Researcher: The starting design is an antibody Fv against an mRNA interferase from the Parcubacteria group.

The target sequence is: MRTSRIPSRGDIVRVTFHPTRGHEQTGMRPAVVVSHKEFNEKCGLAIVVPITSKIKGYSNEVTIASKHVRGVALTAHVRSIDWKDRQVVFVGECPLPALRSIQEMLVSYIESEV

The starting heavy and light chains are: VH: DVQLQESGPSLVKPSQTLSLTCSVTGDEFYNPVISWIRKFPGNRLEYMGYVIGEANTYYNPSLKSRISITRDTSKNQYYLDLNSVTTEDTATYYCANANLAYWGQGTLVTVSA VL: DIVLTQSPATLSVTPGNSVSLSCRASQSVSIFRHWYQQKSHESPRLLIKYIRRLESGIPSRFRGRGRGTRFRLSINSVETEDFGMYFCQQHEKGLVTFGGGTKLEIK

Structure prediction before any mutation:
């Protein structure tokens, strides 16, 4: 029986990323949900940015400092996940300044140059 | 909103350690990441580094042997220590948030015999 | 290190006229480039982030452009409050560097 919260923009979640061929990638990893709740509900997807505790100072990193998660969001590793077929666990809310930075980077990666 | 203020001595002698504090107010629930930047005479700006958590730091390689950035979460304060200073370390020192959108007012530190 | 070279070092303009400030990187920089203003006795103020995105509260007379190694900041119809120092900044590959600045002054 599924009792999943619908992933919502600004949620920090833990999710299992799909392992590559025969690879038993275990453990749920934190990620920031960046797609709208309505999109996620309708499509059964969520667009997420993974969080890591390994800080390298790379330009695509957005620092996350919250009560629940500390580390950096890896904006260049943005991806879609099927949240209905995966275990997705709500952890808390992304700090608004960090969420804005993530959104601005993602938009800047893809918006028209002109 | 986050408010930032630098404090510490305005005069330091060569070979000593320069120690500054950034006091952070405004958002008790949010633990910001604080960067340090300095502005030399002649208007050159230099990014120095930041800390997140107790052990995760990022330092400008040019300062790596001399710099330490730490924090005290109970006081919501961030600390800059710069060892073995020379007159070339005379600058206005700022703290700022992670994306450098909010800056403290800055504190001038003169290194002089 | 990525070196940012700003030109001109000083730019004199009559209020009402438009200007363009240039910043050149020693190697290509993607979207991680920004512009700051610093007036006398003030802290740097973020104007433009990620090439052309205006920070909240910045007037629309400011405009950023950039591609490859070149950055430009344009100010249409300069106002008296615009005089001061302007710095470009980049953090490609995480190492933050700033340009040497352009002083915008009244002609």
């Amino acid at each position: 029986m599924r009792t999943s919260r619908i992933p919502s923009r600004g949620d920090i979640v833990r999710v299992t990323f799909h392992p590559t061929r025969g690879h038993e990638q275990t453990g749920m990893r934190p990620a920031v949900v960046v797609s709208h709740k309505e999109f996620n509900e309708k499509c059964g997807l969520a667009i997420v940015v993974p969080i890591t505790s390994k800080i390298k100072g790379y330009s695509n990193e957005v620092t996350i400092a919250s009560k629940h998660v500390r580390g950096v969001a890896l904006t260049a590793h943005v991806r879609s996940i099927d949240w209905k077929d995966r275990q997705v666990v709500f952890v808390g809310e992304c700090p608004l300044p960090a969420l804005r930075s993530i959104q601005e980077m993602l938009v800047s990666y893809i918006e028209s140059e002109v | 909103d986050v408010q930032l203020q630098e404090s510490g001595p305005s005069l330091v002698k060569p070979s000593q350690t320069l120690s500054l504090t950034c006091s952070v107010t405004g958002d008790e629930f949010y633990n910001p990441v604080i960067s340090w930047i300095r502005k030399f005479p002649g208007n050159r700006l230099e990014y120095m580094g930041y800390v997140i958590g107790e052990a995760n730091t990022y330092y400008n390689p040019s300062l790596k042997s001399r710099i330490s950035i730490t924090r005290d979460t109970s006081k919501n304060q961030y600390y800059l220590d710069l060892n073995s200073v020379t007159t070339e370390d005379t600058a206005t020192y700022y703290c700022a948030n992670a994306n450098l959108a909010y800056w403290g007012q800055g504190t001038l530190v003169t290194v002089s015999a | 290190d990525i070196v940012l070279t700003q030109s001109p070092a000083t730019l004199s303009v009559t209020p009402g006229n438009s200007v363009s400030l240039s910043c050149r990187a020693s190697q290509s920089v993607s979207i991680f480039r920004h512009w700051y203003q610093q007036k006398s006795h003030e802290s740097p103020r973020l104007l433009i982030k990620y090439i052309r995105r205006l920070e909240s509260g910045i007037p629309s007379r400011f405009r950023g452009r950039g591609r490859g190694t070149r950055f430009r900041l344009s100010i249409n119809s300069v106002e008296t409050e615009d005089f001061g120092m302007y710095f470009c900044q980049q953090h490609e590959k995480g190492l933050v560097t700033f340009g040497g600045g352009t002083k915008l002054e009244i002609k």

How does the antibody sit?

Modeller: The structures and outcomes here are all computed, and none is confirmed by experiment. Numbering is sequential along each chain. Light I31, F32, K49 and Y50 cover the target helix around E104, M105, S108 and Y109, with light K49 forming a salt bridge to E104. Just past the helix, light R52 and R53 pair with target E111. Light F32 and H91 meet target S59 in a neighbouring loop. Heavy Y30, V33 and I52 rest on target P95, T63 and I55, respectively, while heavy R71 lies near the like-charged target R70.

Researcher: What does light K49->R do?

Modeller: It ranks lower than the starting design. The framework lysine lies against target E104 and pairs with its charge, whereas the arginine candidate has no reliable placement. The positive charge is retained, so the bulkier, flatter tip may be the difficulty.

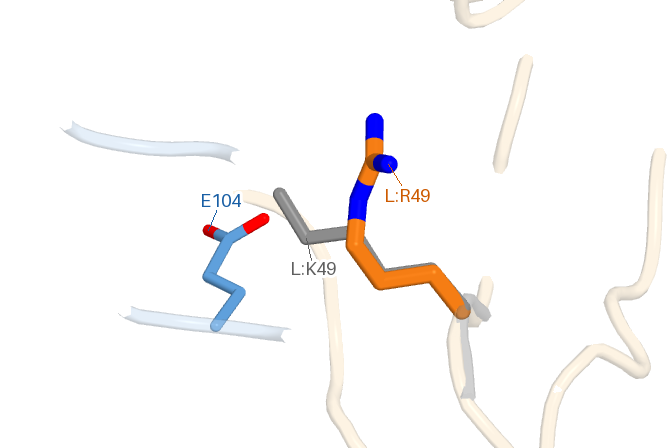
Light K49->R is overlaid on the earlier pose beside target E104, with the old side chain gray, the new one orange and the target's residues blue. Dashes in these pictures mark polar contacts in a single prediction; the description keeps to bonds found in a majority of the models.

Researcher: And light E92->D, in CDR-L3?

Modeller: That is a predicted loss. The glutamate only grazes target S59, and shortening it leaves the docking uncertain. So faint a contact does not explain the result.

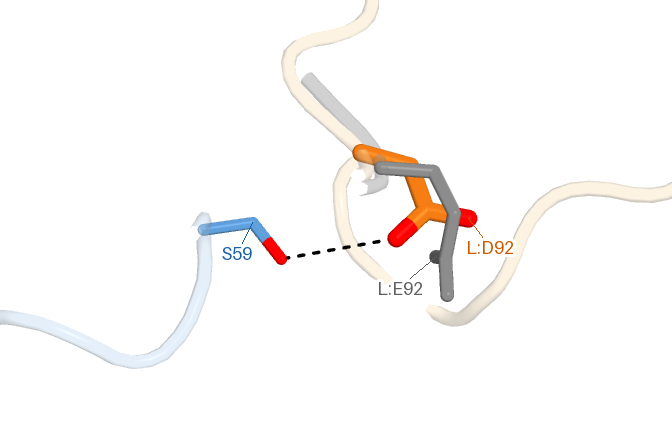
Light E92->D is shown with target S59.

Researcher: How does light K49->F fare?

Modeller: It is predicted to destabilize the complex. Phenylalanine cannot make the lysine's salt bridge to target E104, and no dependable pose emerges. Since arginine also falls short, the site seems to favor both the charge and the slender shape of lysine.

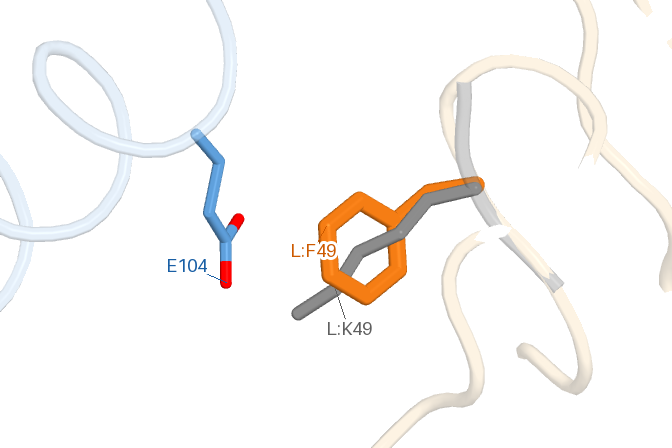
Light K49->F is superimposed on the earlier pose near target E104.

Researcher: What about light R53->K, in CDR-L2?

Modeller: Predicted affinity decreases. The arginine pairs with target E111, and with lysine the binding arrangement is unresolved. Arginine's longer reach and broader hydrogen-bonding group may matter beyond its charge.

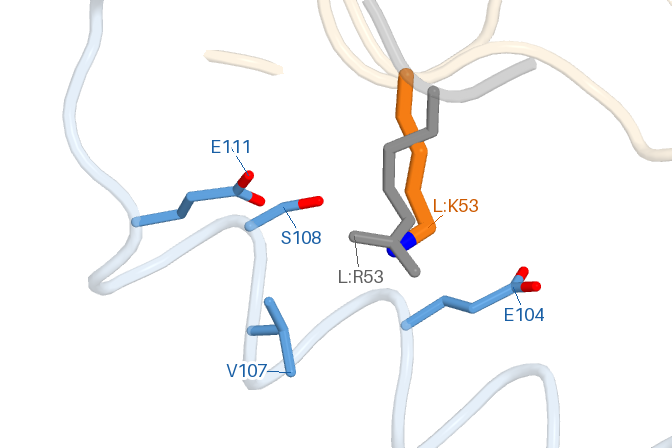
Light R53->K appears with target E104, V107, S108 and E111.

Researcher: What happens with light Y50->R?

Modeller: The candidate ranks lower. This CDR-L2 tyrosine lies across target E104, M105 and S108, while the arginine version finds no convincing fit. A broad ring probably covers this helix face better than a flexible charged chain, even with a glutamate nearby.

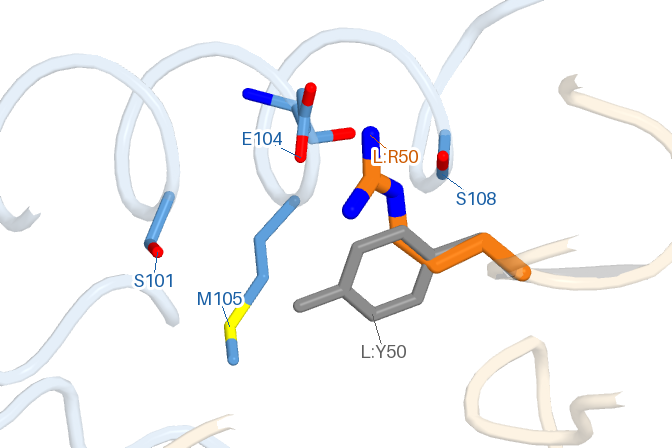
Light Y50->R is placed on the earlier pose with target S101, E104, M105 and S108.

Researcher: And heavy Y50->L, in CDR-H2?

Modeller: The mutation is predicted to be deleterious. The tyrosine just brushes target G57, yet leucine leaves the antibody's position in doubt. The ring might support neighbouring loops, but its target contact says little.

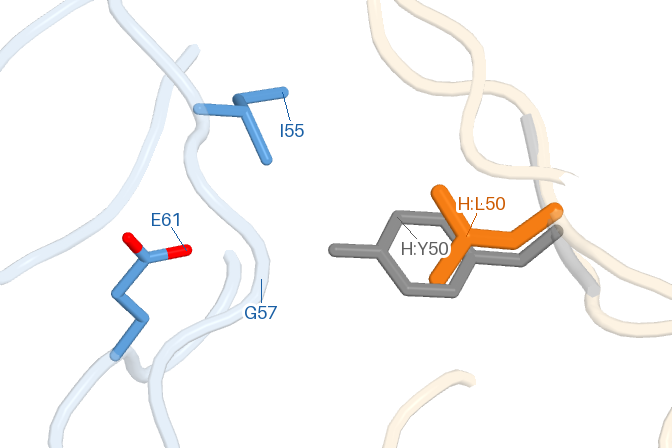
Heavy Y50->L is drawn with target I55, G57 and E61.

Researcher: What comes of heavy A98->L, in CDR-H3?

Modeller: A predicted loss. The alanine has no persistent contact with the target, and the leucine candidate cannot be placed reliably. Crowding within this short loop is possible, though the contacts offer no explanation.

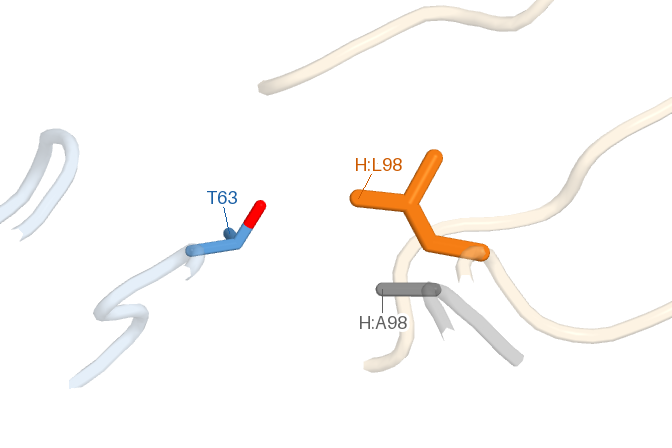
Heavy A98->L is shown near target T63.

Researcher: How about light F32->T, in CDR-L1?

Modeller: It is predicted to destabilize the complex, so the starting design remains the best design so far. The phenylalanine spans target S59 in the loop and M105 in the helix. Threonine, which gives no trustworthy pose, is probably too small to bridge them.

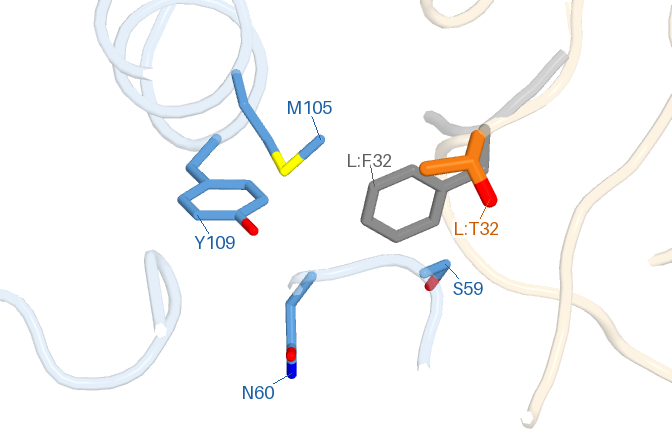
Light F32->T appears with target S59, N60, M105 and Y109.

Researcher: What does light G94->R do, in CDR-L3?

Modeller: It brings a large predicted gain and is carried forward. Glycine only skims target G57 and S59, whereas arginine settles against G57. Light F32 also reaches target N60, and light E92 gains a backbone hydrogen bond with target S59, although heavy Y30 loses target P95. A target glycine leaves the backbone exposed, so a long side chain plausibly fills space there and helps seat the surrounding loop.

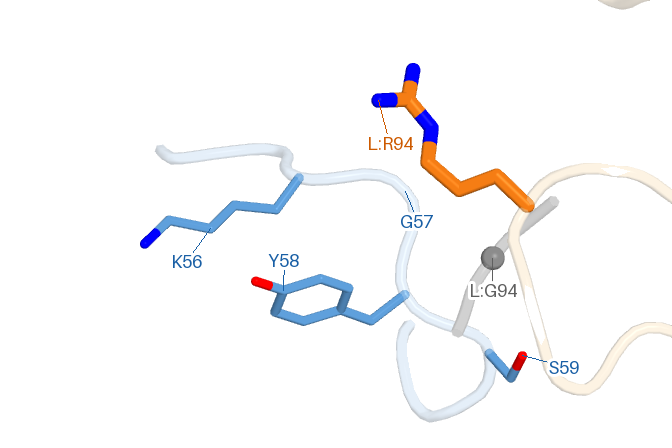
Light G94->R is shown with target K56, G57, Y58 and S59.

Researcher: What about heavy P32->G and N56->R together with light K93->G and R94->N?

Modeller: That candidate ranks far below the best design so far, and its docking is uncertain. Before the changes, heavy P32 in CDR-H1 and light K93 in CDR-L3 have no stable target contact, and heavy N56 in CDR-H2 grazes target I55. Removing light R94 from target G57 is a plausible cause, but the mutations cannot be separated.

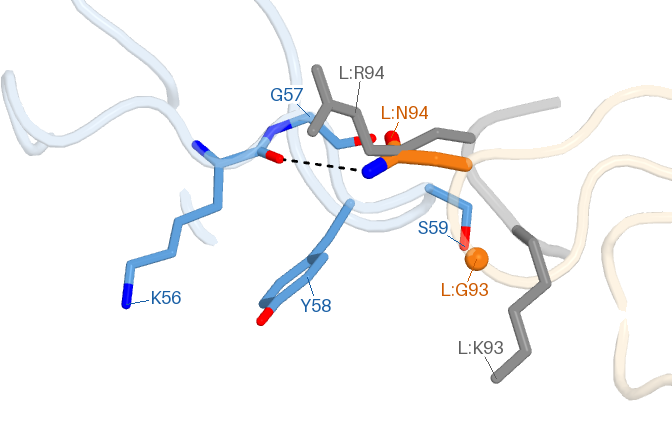
Light R94->N and K93->G are drawn with target K56, G57, Y58 and S59.

Researcher: And heavy E28->S with light E92->D, K93->G and R94->S?

Modeller: Predicted affinity decreases sharply, and no clear pose remains. Heavy E28 in CDR-H1 only brushes target P97, and light K93 makes no lasting contact. Light E92 and R94, however, hold target S59 and G57. Serine lacks arginine's reach, and light E92->D is already unfavorable alone in the starting design, so either could contribute.

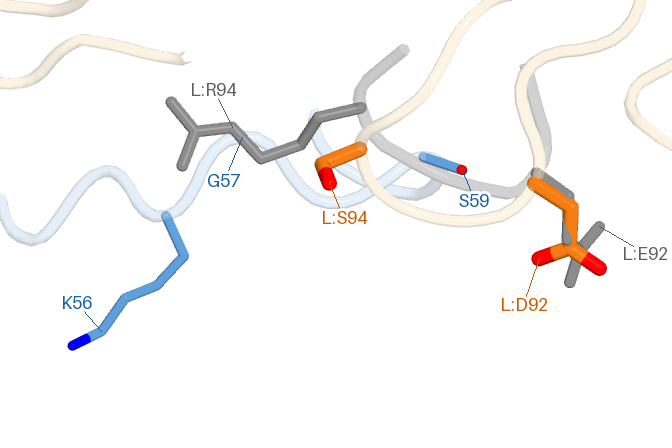
Light R94->S and E92->D appear with target K56, G57 and S59.

Researcher: How does heavy N56->D fare with light I31->V, F32->R and R53->A?

Modeller: The set is predicted to be strongly deleterious, with no settled placement. It replaces the light F32 ring, which now touches target S59, N60, M105 and Y109, and removes the light R53 salt bridge to target E111. Those look more disruptive than trimming light I31 against target S108 and Y109 or charging heavy N56 beside target I55, but none is isolated.

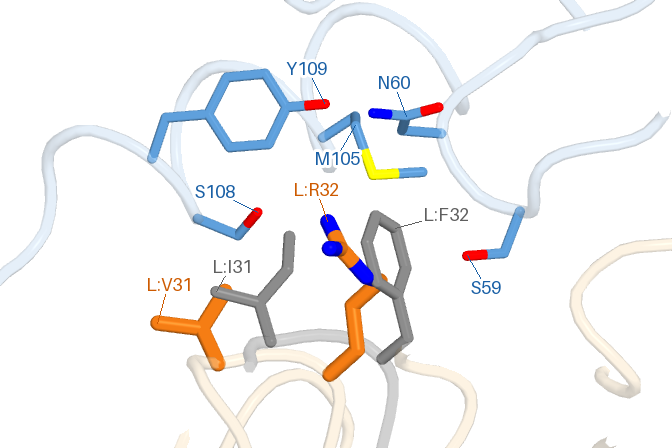
Light F32->R and I31->V are shown with target S59, N60, M105, S108 and Y109.

Researcher: What happens with heavy G53->I, in CDR-H2?

Modeller: It is predicted to stabilize the complex and joins light R94 in the best design so far. Glycine makes no sustained contact, while isoleucine lies against target A65 and R70. Heavy Y30 also picks up target P97. The branched hydrocarbon likely suits these strands, where alanine's methyl group and arginine's stem offer nonpolar surface.

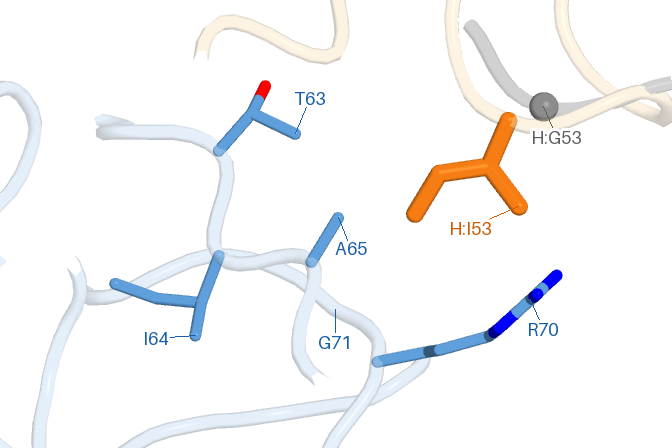
Heavy G53->I is drawn with target T63, I64, A65, R70 and G71.

Researcher: What about heavy F29->I, Y30->D and I53->V with light V96->I?

Modeller: Together they rank lower. Heavy Y30 in CDR-H1 by now covers target P95 and P97, whereas aspartate only skims target A65. Valine at heavy 53 loses isoleucine's contacts with target A65 and R70. Heavy N31 gains target A65, but heavy P32 loses its contact with target T63. Heavy 29 and light 96 make no regular contact before or after. Reduced nonpolar coverage is a reasonable inference, without singling out a mutation.

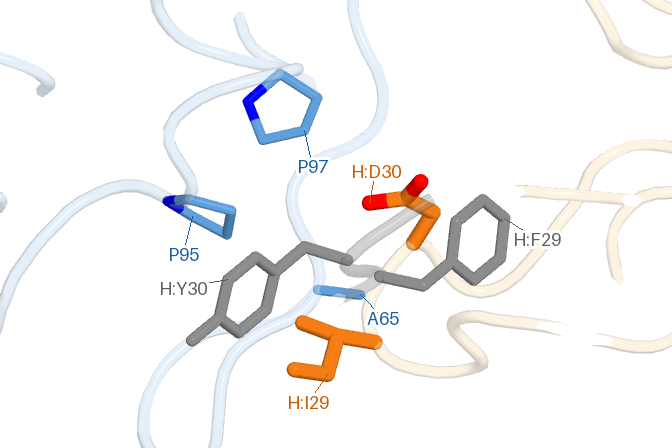
Heavy Y30->D and F29->I appear with target A65, P95 and P97.

Researcher: And heavy Y50->F with light F32->N, R53->L and K93->R?

Modeller: That is a large predicted loss, and the pose is unresolved. Heavy Y50 and light K93 have only glancing contacts, with target G57 and S59 respectively. Asparagine removes the light F32 ring from target S59 and N60, and leucine cannot pair with target E111 as light R53 does. Both positions also suffer when changed alone, so both are suspects.

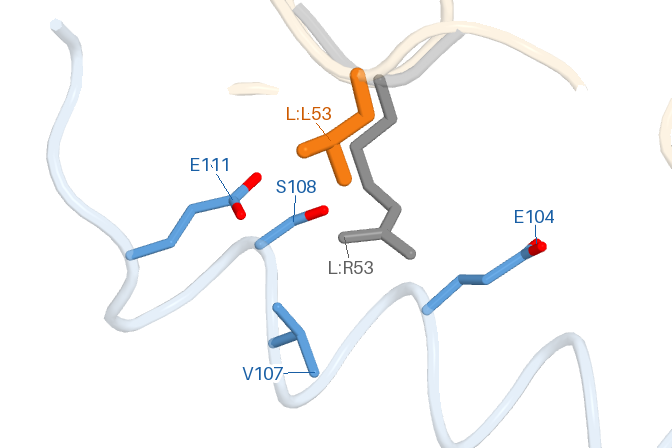
Light R53->L is overlaid on the earlier pose with target E104, V107, S108 and E111.

Researcher: What comes of heavy N56->S with light I31->L, R52->T and R94->L?

Modeller: The candidate ranks much lower and has no dependable docking. Light R52 in CDR-L2 pairs with target E111, hydrogen-bonds to the target S112 backbone and lies against target E113. Threonine is probably too short, and is uncharged. Light R94 is also taken from target G57, light I31 is reshaped at target S108 and Y109, and heavy N56 shrinks beside target I55, so the cause remains unassigned.

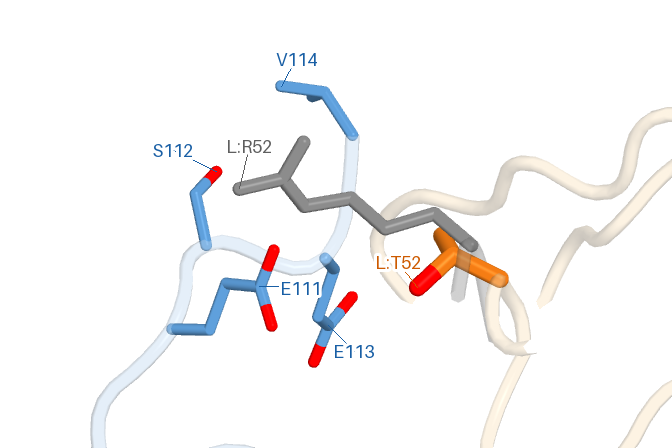
Light R52->T is shown with target E111, S112, E113 and V114.

Researcher: How do heavy P32->G and N56->Y fare with light I31->V and K93->G?

Modeller: Predicted affinity increases, and the whole set is carried forward. Where heavy N56 grazes target I55, tyrosine lies along target I55, K56 and G57 and hydrogen-bonds to the K56 backbone. Heavy Y50 gains a hydrogen bond to the target G57 backbone, and light R94 now rests on and hydrogen-bonds to target Y58. Light V31 keeps target S108 and Y109, and light 93 still brushes target S59. In exchange, heavy G32 gives up the proline's contacts with target T63 and A65, and heavy I53 loses A65.

A ring with a hydroxyl suits an exposed loop backbone, so the tyrosine is a likely contributor, though it is not isolated. The other mutations each appear in lower-ranking sets too, which shows how little a combination says about one member.

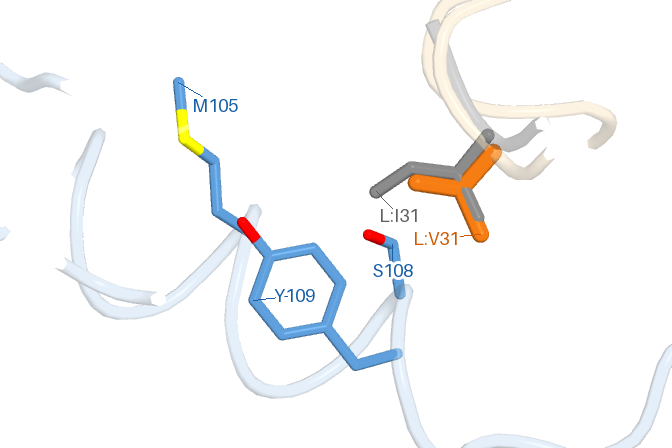
Light I31->V is drawn with target M105, S108 and Y109.

Researcher: Which design is best overall?

Modeller: The one carrying heavy P32->G, G53->I and N56->Y with light I31->V, K93->G and G94->R. It ranks far higher than the start, and its predicted interface is moderately confident.

Its sequences are: VH: DVQLQESGPSLVKPSQTLSLTCSVTGDEFYNGVISWIRKFPGNRLEYMGYVIIEAYTYYNPSLKSRISITRDTSKNQYYLDLNSVTTEDTATYYCANANLAYWGQGTLVTVSA VL: DIVLTQSPATLSVTPGNSVSLSCRASQSVSVFRHWYQQKSHESPRLLIKYIRRLESGIPSRFRGRGRGTRFRLSINSVETEDFGMYFCQQHEGRLVTFGGGTKLEIK

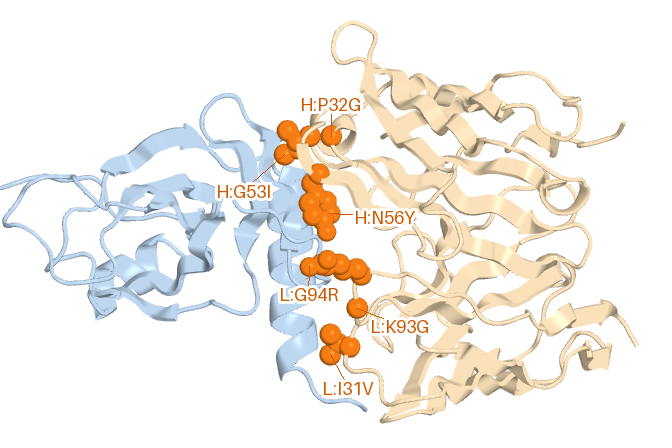
The final complex shows the target in pale blue, the binder in pale orange and the side chains that differ from the start as orange spheres.

Researcher: What does this target want from a binder?

Modeller: The predictions favor large side chains that can hydrogen-bond along the target loop from I55 to N60: arginine at light 94 and, less certainly, tyrosines at heavy 50 and 56. They favor aromatic rings at light 32 and 50, and isoleucine or valine at light 31, against the helix. The acidic stretch suits lysine at light 49 for target E104 and arginine at light 52 for target E111. Arginine is also preferred at light 53, which ends up against E104.

At the strands, the predictions favor isoleucine at heavy 53, which finishes on target T63, while heavy E54 pairs with target R70. The rings of heavy F29 and Y30 cover the nonpolar patch at target P95, P97 and A98.

The changes to avoid are replacing the contacting rings with small or charged residues, removing the basic side chains, shortening light E92 and enlarging heavy A98 to leucine. Even swaps that keep the charge are predicted losses at light 49, 53 and 92, so shape and reach appear to matter alongside charge.